User: The target is an EfeO-type cupredoxin-like domain-containing protein from Ktedonobacter sp.

Target sequence: MKVNVTLAEYTIVSSETHFHAGMTYYFVVANRGHVVHEFMIMPEKPDGSELPPDLQYKGQLIEIEQIAPGTTMTINYTFSSSAAGRYEIACQMRGHYLAGMKLPIRVTK

Starting antibody Fv, numbered sequentially along each chain: VH: QVQLVESGGGVVQPGRSLRLSCAASGFTFRFSEMHWVRQAPGKGLEWVAVIVLKGVVPYYADSVKGRFTISRDNSKNTLYLQMNSLRAEDTAVYYCARLTYYTTRGGGYDSIWGQGTMVTVSS VL: DIQMTQSPSTLSASVGDRVTITCRASQSVRYYLAWYQQKPGKAPKLLIYKGSSLASGVPLRFSGSGSGTEFTLTISSLQPDDFATYYCQQLSYNGTFGQGTKVEIK

The two are predicted to dock like this:
Amino acid sequence: MKVNVTLAEYTIVSSETHFHAGMTYYFVVANRGHVVHEFMIMPEKPDGSELPPDLQYKGQLIEIEQIAPGTTMTINYTFSSSAAGRYEIACQMRGHYLAGMKLPIRVTK
Amino acid sequence: QVQLVESGGGVVQPGRSLRLSCAASGFTFRFSEMHWVRQAPGKGLEWVAVIVLKGVVPYYADSVKGRFTISRDNSKNTLYLQMNSLRAEDTAVYYCARLTYYTTRGGGYDSIWGQGTMVTVSS
Amino acid sequence: DIQMTQSPSTLSASVGDRVTITCRASQSVRYYLAWYQQKPGKAPKLLIYKGSSLASGVPLRFSGSGSGTEFTLTISSLQPDDFATYYCQQLSYNGTFGQGTKVEIK
């Protein structure tokens, strides 16, 4: 299933925010901004705060680092049944997460 | 030609304030991460602050938190450092820098530094 | 702040020597680590970014390695122009520098 994700300063838009374990998704991630962005799926942070640097990536499921302005990157991913829960699509380049580059998603069985 | 030019340094007494400016040219300032870095005479480099975008909370070194404020005016291509409650240990050359290696690194990554402006805090 | 510790603080070497400088972070900075060269009265010059990528115009005798908490700058054959002070800087969270390593002529 194709998932269109658009990154800009400082927003994330996704065509899907509810995912099913066992299904394969084709994430098509376009950076339509002017700076480098990151595409990451990670456990949702309850208070929206930044984690310390050594915890920023803990529990991540997907990462595409350093997507250049004007480029599109693709990743295929199948969520395992043990991944059911609350996640977010995020960019954790310095200041981007706090500026709003986070998008809640859910993975269900 | 890419250029950063600091100004506003001088000699001031402890407890006083000073505002530094950094004029930028030759690159797209509003998309650049901007830093202040200082160097006390005969000492090493000390990072001071970074601003990513206007309106996002900047990051500060512990030694300057609560006393210094980094800001930017994208319409004037200018970076600022407001330094309050100055102390003798703030005496340094202050550099304005664009350190963009992970936020704007579509090809040609480089580090851009100004010439620096001297701040002396003494009685 | 993330503490960046360089080793050694001072290094005496001769032209032609292989020089190794290490930088250790108090917590992981992944690969967001830069190396700079600075000569007296001058602004720093970027040598290495992302831990191992050579900056434009930097001689091939310079190389960087490491990730996470341990990083190394190597000069394979020291030249007269390489006597300077070297700094590592993490850019993962903010921008803290190591204390510097002065490379002096032996």

Expert: Everything said here about structures and binding comes from computational prediction, not measurement.

User: What does VH F31Y/V52I/L53P with VL Y31K do?

Expert: Predicted binding is stronger, and this mutant becomes the incumbent. VL K31 turns a hydrogen bond to target E65 into a salt bridge. VH I52 packs against target Y10 and G95 where valine met R94, VH Y31 stays on target H34, and VH P53 only grazes target Y10, which leucine rested on. VL Y32 also picks up target E65 and Q66, and VL Q27 bonds to the target's D54 backbone. Charge pairing plausibly helps, but no single swap can be credited.

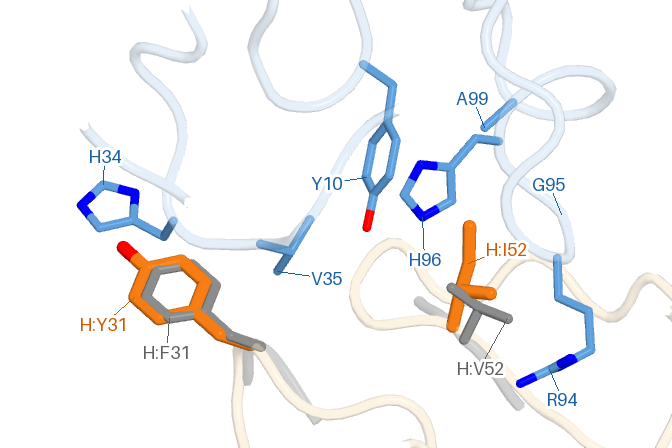
VH V52I/F31Y near target Y10, H34 and G95, with old side chains gray, new ones orange and target residues blue. Throughout, dashed lines are the polar contacts of just the one model drawn; the discussion ignores those that don't recur across predictions.

User: And VH I52L with VL Y93G?

Expert: It is predicted to bind far more weakly. VH L52 still meets target Y10 and G95. VL G93 keeps its backbone hydrogen bond to target R94 but has no side chain to lay against target P53, and VL Q27 loses its bond. Lost packing or a floppier loop may be responsible.

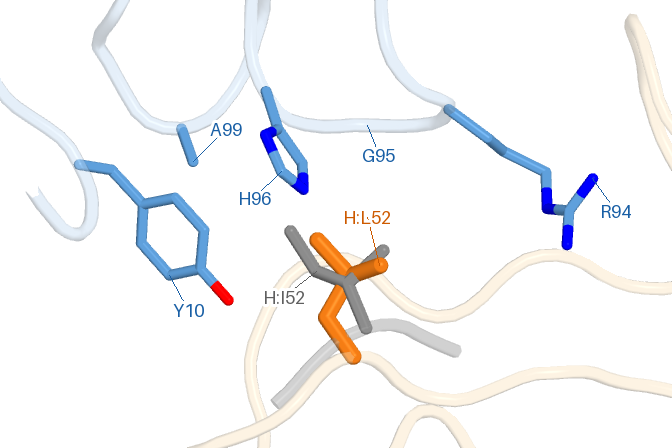
VH I52L beside target Y10 and G95.

User: What about VH E33W/Y102Q with VL S92M/N94G?

Expert: These swaps are predicted to destabilize the complex greatly. In the incumbent, VH E33 forms a salt bridge with target R94, and VH Y102 lies against target V36 and M93. Both side chains are replaced, but the mutant cannot be placed reliably, so its contacts are unknown.

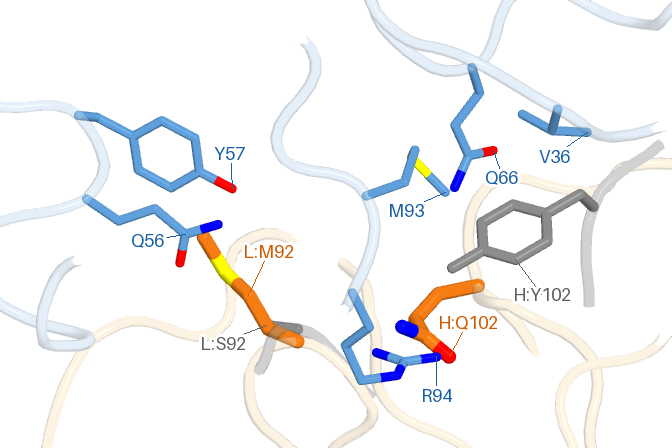
VH Y102Q and VL S92M, laid onto the earlier design's pose, near target V36, Q56 and M93.

User: How does VH P58R/Y59R/T100D with VL N94D fare?

Expert: It is inferior by the score. VH R59 gains a salt bridge to target E50, and VL D94 a backbone hydrogen bond to target R94. However, the packing of VH P58 on target G95 and VH Y59 on target R94 disappears, as does VL Y32's bond to target E65. The gains apparently do not cover the losses.

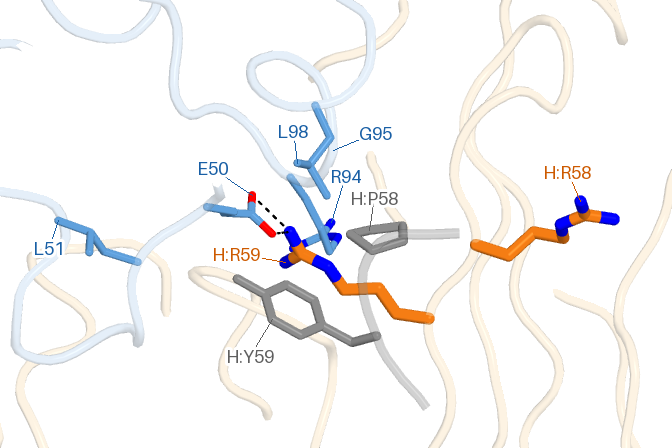
VH Y59R/P58R near target E50, R94 and G95.

User: What happens with VH E33S and VL N94E?

Expert: Predicted binding is much weaker. No trustworthy pose emerges, but serine cannot supply the charge that VH E33 pairs with target R94. Adding an acid at VL 94, which only brushed that arginine, seems to be no substitute.

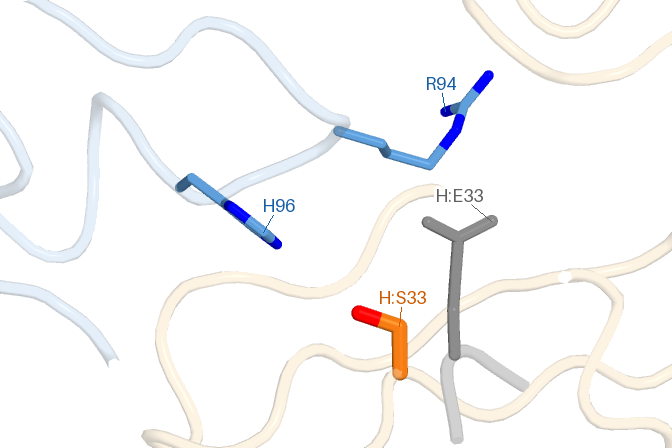
VH E33S with target R94 and H96.

User: And VH Y102R with VL N94S?

Expert: This mutant is far inferior by the score. VH Y102, in CDR-H3, covered target V36 and M93, whereas arginine finds no lasting partner. VL 94 skims target R94 as before, and VL Q27 loses its bond. A charged side chain probably suits that hydrophobic patch poorly.

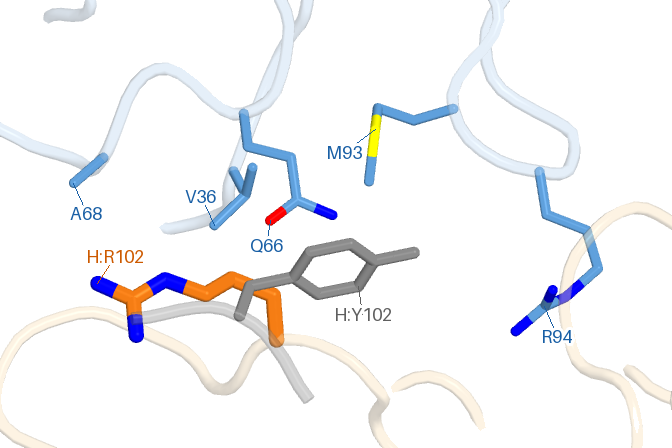
VH Y102R near target V36 and M93.

User: What does VH I52T/Y101I do?

Expert: It is predicted to bind more weakly. VH T52 keeps target G95 but loses Y10, which VH V56 now contacts. VH I101 gives up a faint touch on target Q66. Threonine may be too small and polar to replace isoleucine against an aromatic ring.

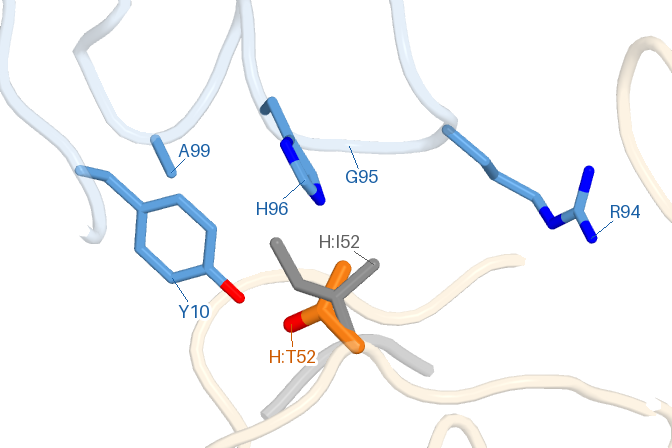
VH I52T beside target Y10 and G95.

User: How about VH E33F with VL S92A?

Expert: The pair is predicted to destabilize the complex severely, and no dependable pose results. VL S92 had only glancing contacts. All the mutants so far that replace VH E33 fare this way, suggesting that its salt bridge to target R94 is an anchor, although each carries other swaps.

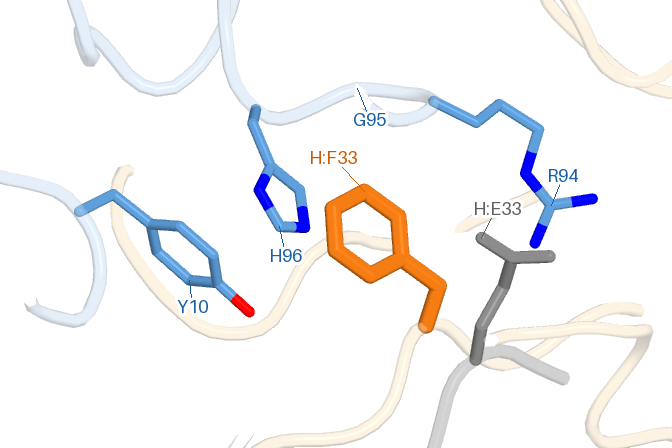
VH E33F near target R94 and H96.

User: What about VH T103V with VL Q27I?

Expert: Predicted binding is essentially unchanged, and the incumbent stays. VL 27, in CDR-L1, trades its hydrogen bond to the target's D54 backbone for packing on target P53, perhaps an even exchange. VH 103 barely reaches target V36 either way.

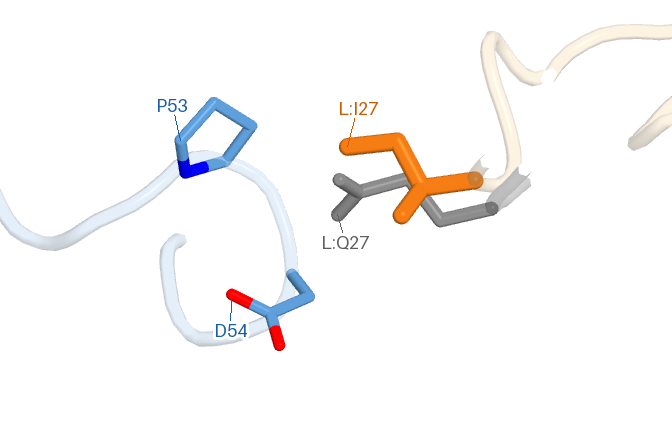
VL Q27I with target P53 and D54.

User: And VH V57M with VL S92Y?

Expert: By the score, it is inferior. Both positions go from marginal to real contact: VH M57 lies against target L98, while VL Y92 packs on target P53 and Y57 and bonds to the P53 backbone. These contacts do not explain the decline.

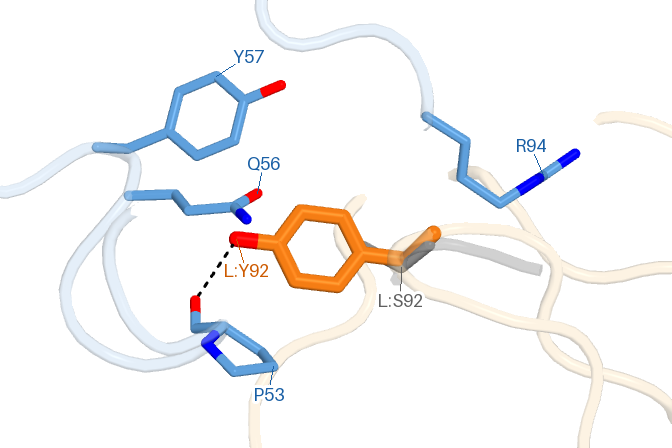
VL S92Y near target P53 and Y57.

User: What comes of VH T103K with VL K50R?

Expert: Predicted binding is weaker. VL K50, in CDR-L2, hydrogen-bonds to target Q66, which arginine hardly touches. VH K103 loses light contacts with target V36 and A68. Since VL 50 keeps its charge, side-chain geometry may matter there.

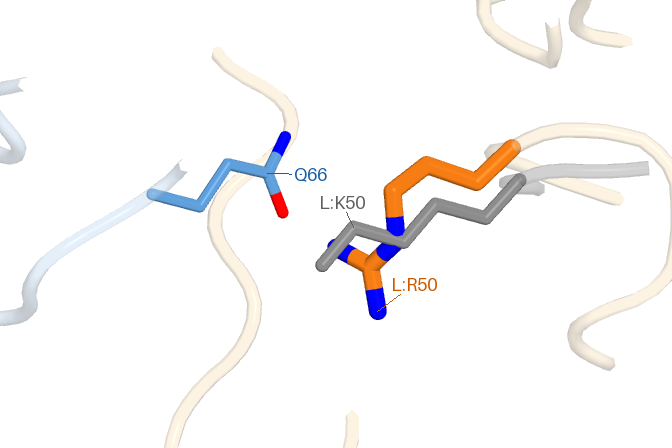
VL K50R beside target Q66.

User: How does VH Y31T/V56D do?

Expert: It is predicted to destabilize the complex. VH Y31 rested against target H34, but the shorter threonine only skims H34 and V35. VH D56 abandons valine's packing on target L98 and A99, a nonpolar surface that probably offers a carboxylate little.

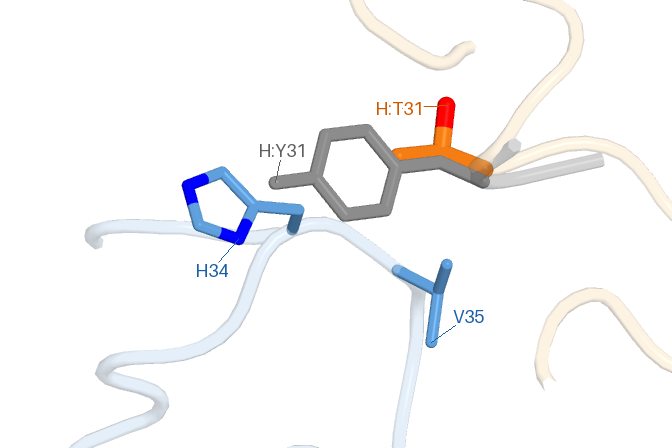
VH Y31T with target H34 and V35.

User: What about VH K54L with VL Y93S?

Expert: This mutant is predicted to bind more tightly and becomes the incumbent. VH L54 packs against target E9, giving up lysine's contact with target Y10 and bond to the A99 backbone. VL S93 retains both the packing on target P53 and the backbone bond to target R94, so a ring seems unnecessary there. The contacts leave the source of the gain unclear.

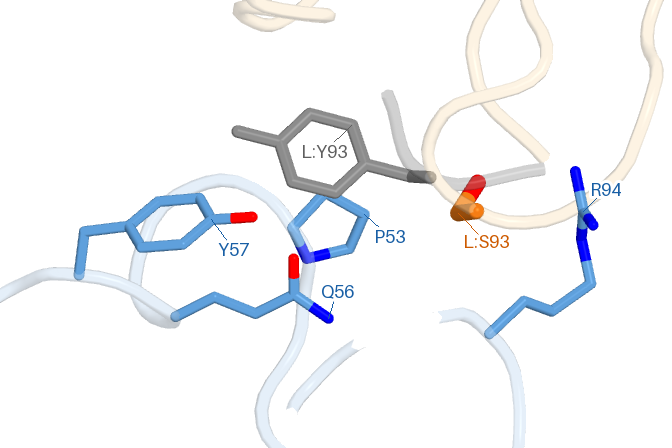
VL Y93S near target P53 and R94.

User: And VL R30S/N94L on that design?

Expert: Predicted binding is far weaker. VL R30 formed salt bridges with target E63 and E65, and both packed against and hydrogen-bonded to target Y57. Serine does none of this. VL K31 also loses its salt bridge, and VL I2 its contact with target P53. Since VL L94 keeps the backbone bond to target R94, the missing arginine is the likelier cause.

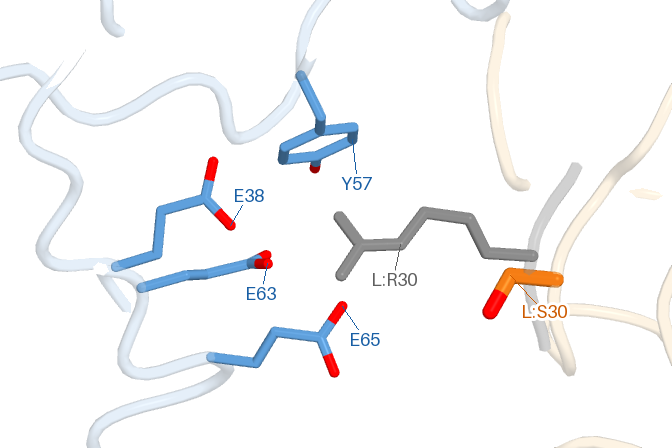
VL R30S with target Y57, E63 and E65.

User: What does VH L54T/R105Q do?

Expert: It is inferior by the score. VH T54 loses leucine's packing on target E9 and merely brushes Y10. VH Q105 drops arginine's faint contacts around target H34 and P69. The lost packing may matter more, but the swaps are not separated.

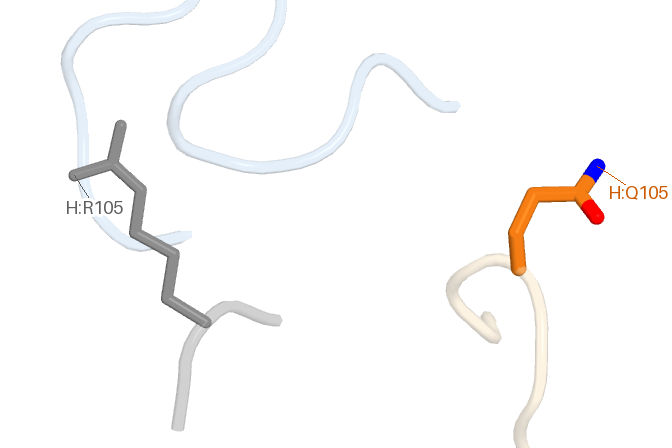
VH R105Q, with the old binder laid onto the new pose and no target residue close enough to draw.

User: How about VH I52V/P53L?

Expert: It is predicted to bind much more weakly. Both CDR-H2 positions return to their starting residues. VH V52 meets target R94 instead of Y10 and G95. VH L53 keeps the backbone bond to target Y10 that proline makes in this incumbent, but packs on target E9 and Y10 instead of V35. This supports isoleucine and proline as a pair, with proline perhaps holding the loop in shape.

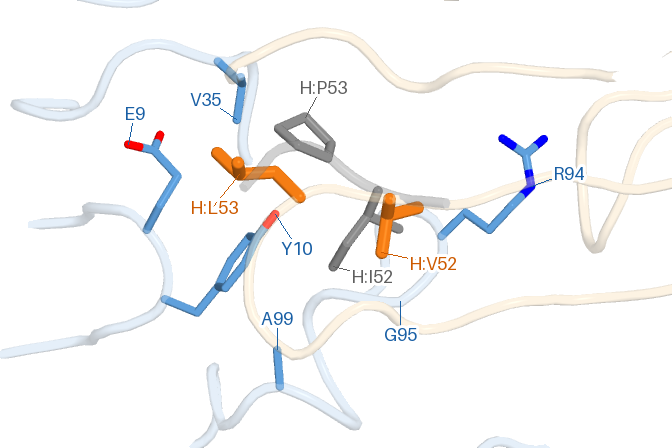
VH P53L/I52V near target E9, Y10, V35 and R94.

User: What happens with VH Y101D and VL S93K?

Expert: The swaps are predicted to stabilize the complex, and both are kept. VL K93 preserves serine's contacts and adds a salt bridge to target E50, packing on E50 and Q56, and a hydrogen bond to the target's Q92 backbone. VH D101 loses a faint touch on target Q66, but neighbouring VH Y102 gains a backbone-to-backbone bond with target V36. VL N94 loses its bond to target R94. Lysine is the more visible explanation, though aspartate could help indirectly.

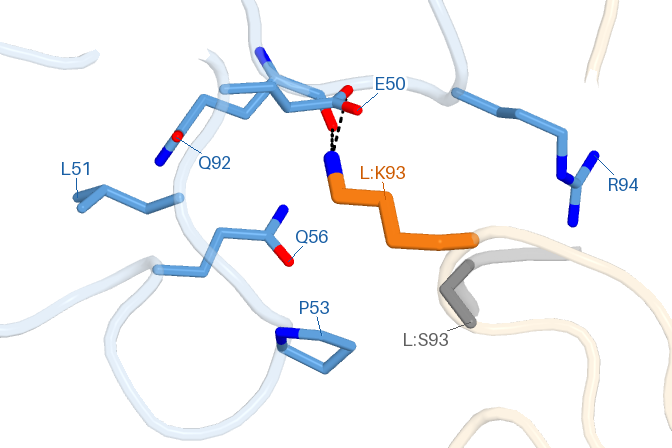
VL S93K among target E50, P53, Q56 and Q92.

User: Which design is best overall?

Expert: It carries VH F31Y/V52I/L53P/K54L/Y101D and VL Y31K/Y93K. Its predicted binding is far stronger than the starting design's, and its interface is modelled with confidence.

Final sequence: VH: QVQLVESGGGVVQPGRSLRLSCAASGFTFRYSEMHWVRQAPGKGLEWVAVIIPLGVVPYYADSVKGRFTISRDNSKNTLYLQMNSLRAEDTAVYYCARLTDYTTRGGGYDSIWGQGTMVTVSS VL: DIQMTQSPSTLSASVGDRVTITCRASQSVRKYLAWYQQKPGKAPKLLIYKGSSLASGVPLRFSGSGSGTEFTLTISSLQPDDFATYYCQQLSKNGTFGQGTKVEIK

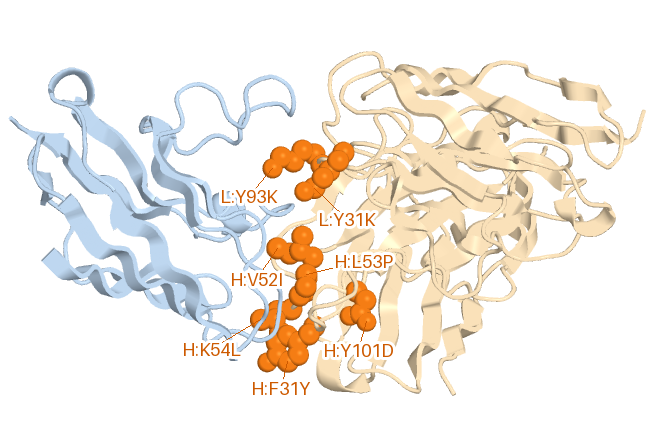
The whole final complex, with the target pale blue, the binder pale orange and side chains that differ from the start as orange spheres.

User: What does this target want from a binder?

Expert: The predictions favor matched charges: glutamate at VH 33 for target R94, arginine at VL 30 for target E63 and E65, lysine at VL 31 for E65, and lysine at VL 93 for target E50. Backbone hydrogen bonds from VL 91 and 93 also hold target R94, and lysine at VL 50 suits target Q66.

Around these, they favor tyrosine at VH 102 against target V36 and M93, an aromatic ring at VH 31 against target H34, isoleucine and proline at VH 52 and 53 beside target Y10, and nonpolar side chains at VH 54 and 56.

They disfavor removing VH E33 or VL R30, putting charges at VH 56 or 102, and shrinking VH 31 or 52. Extra contact alone, as at VH 57 and VL 92, does not ensure a predicted gain. Because every mutant combines swaps, each preference for a single position remains an inference.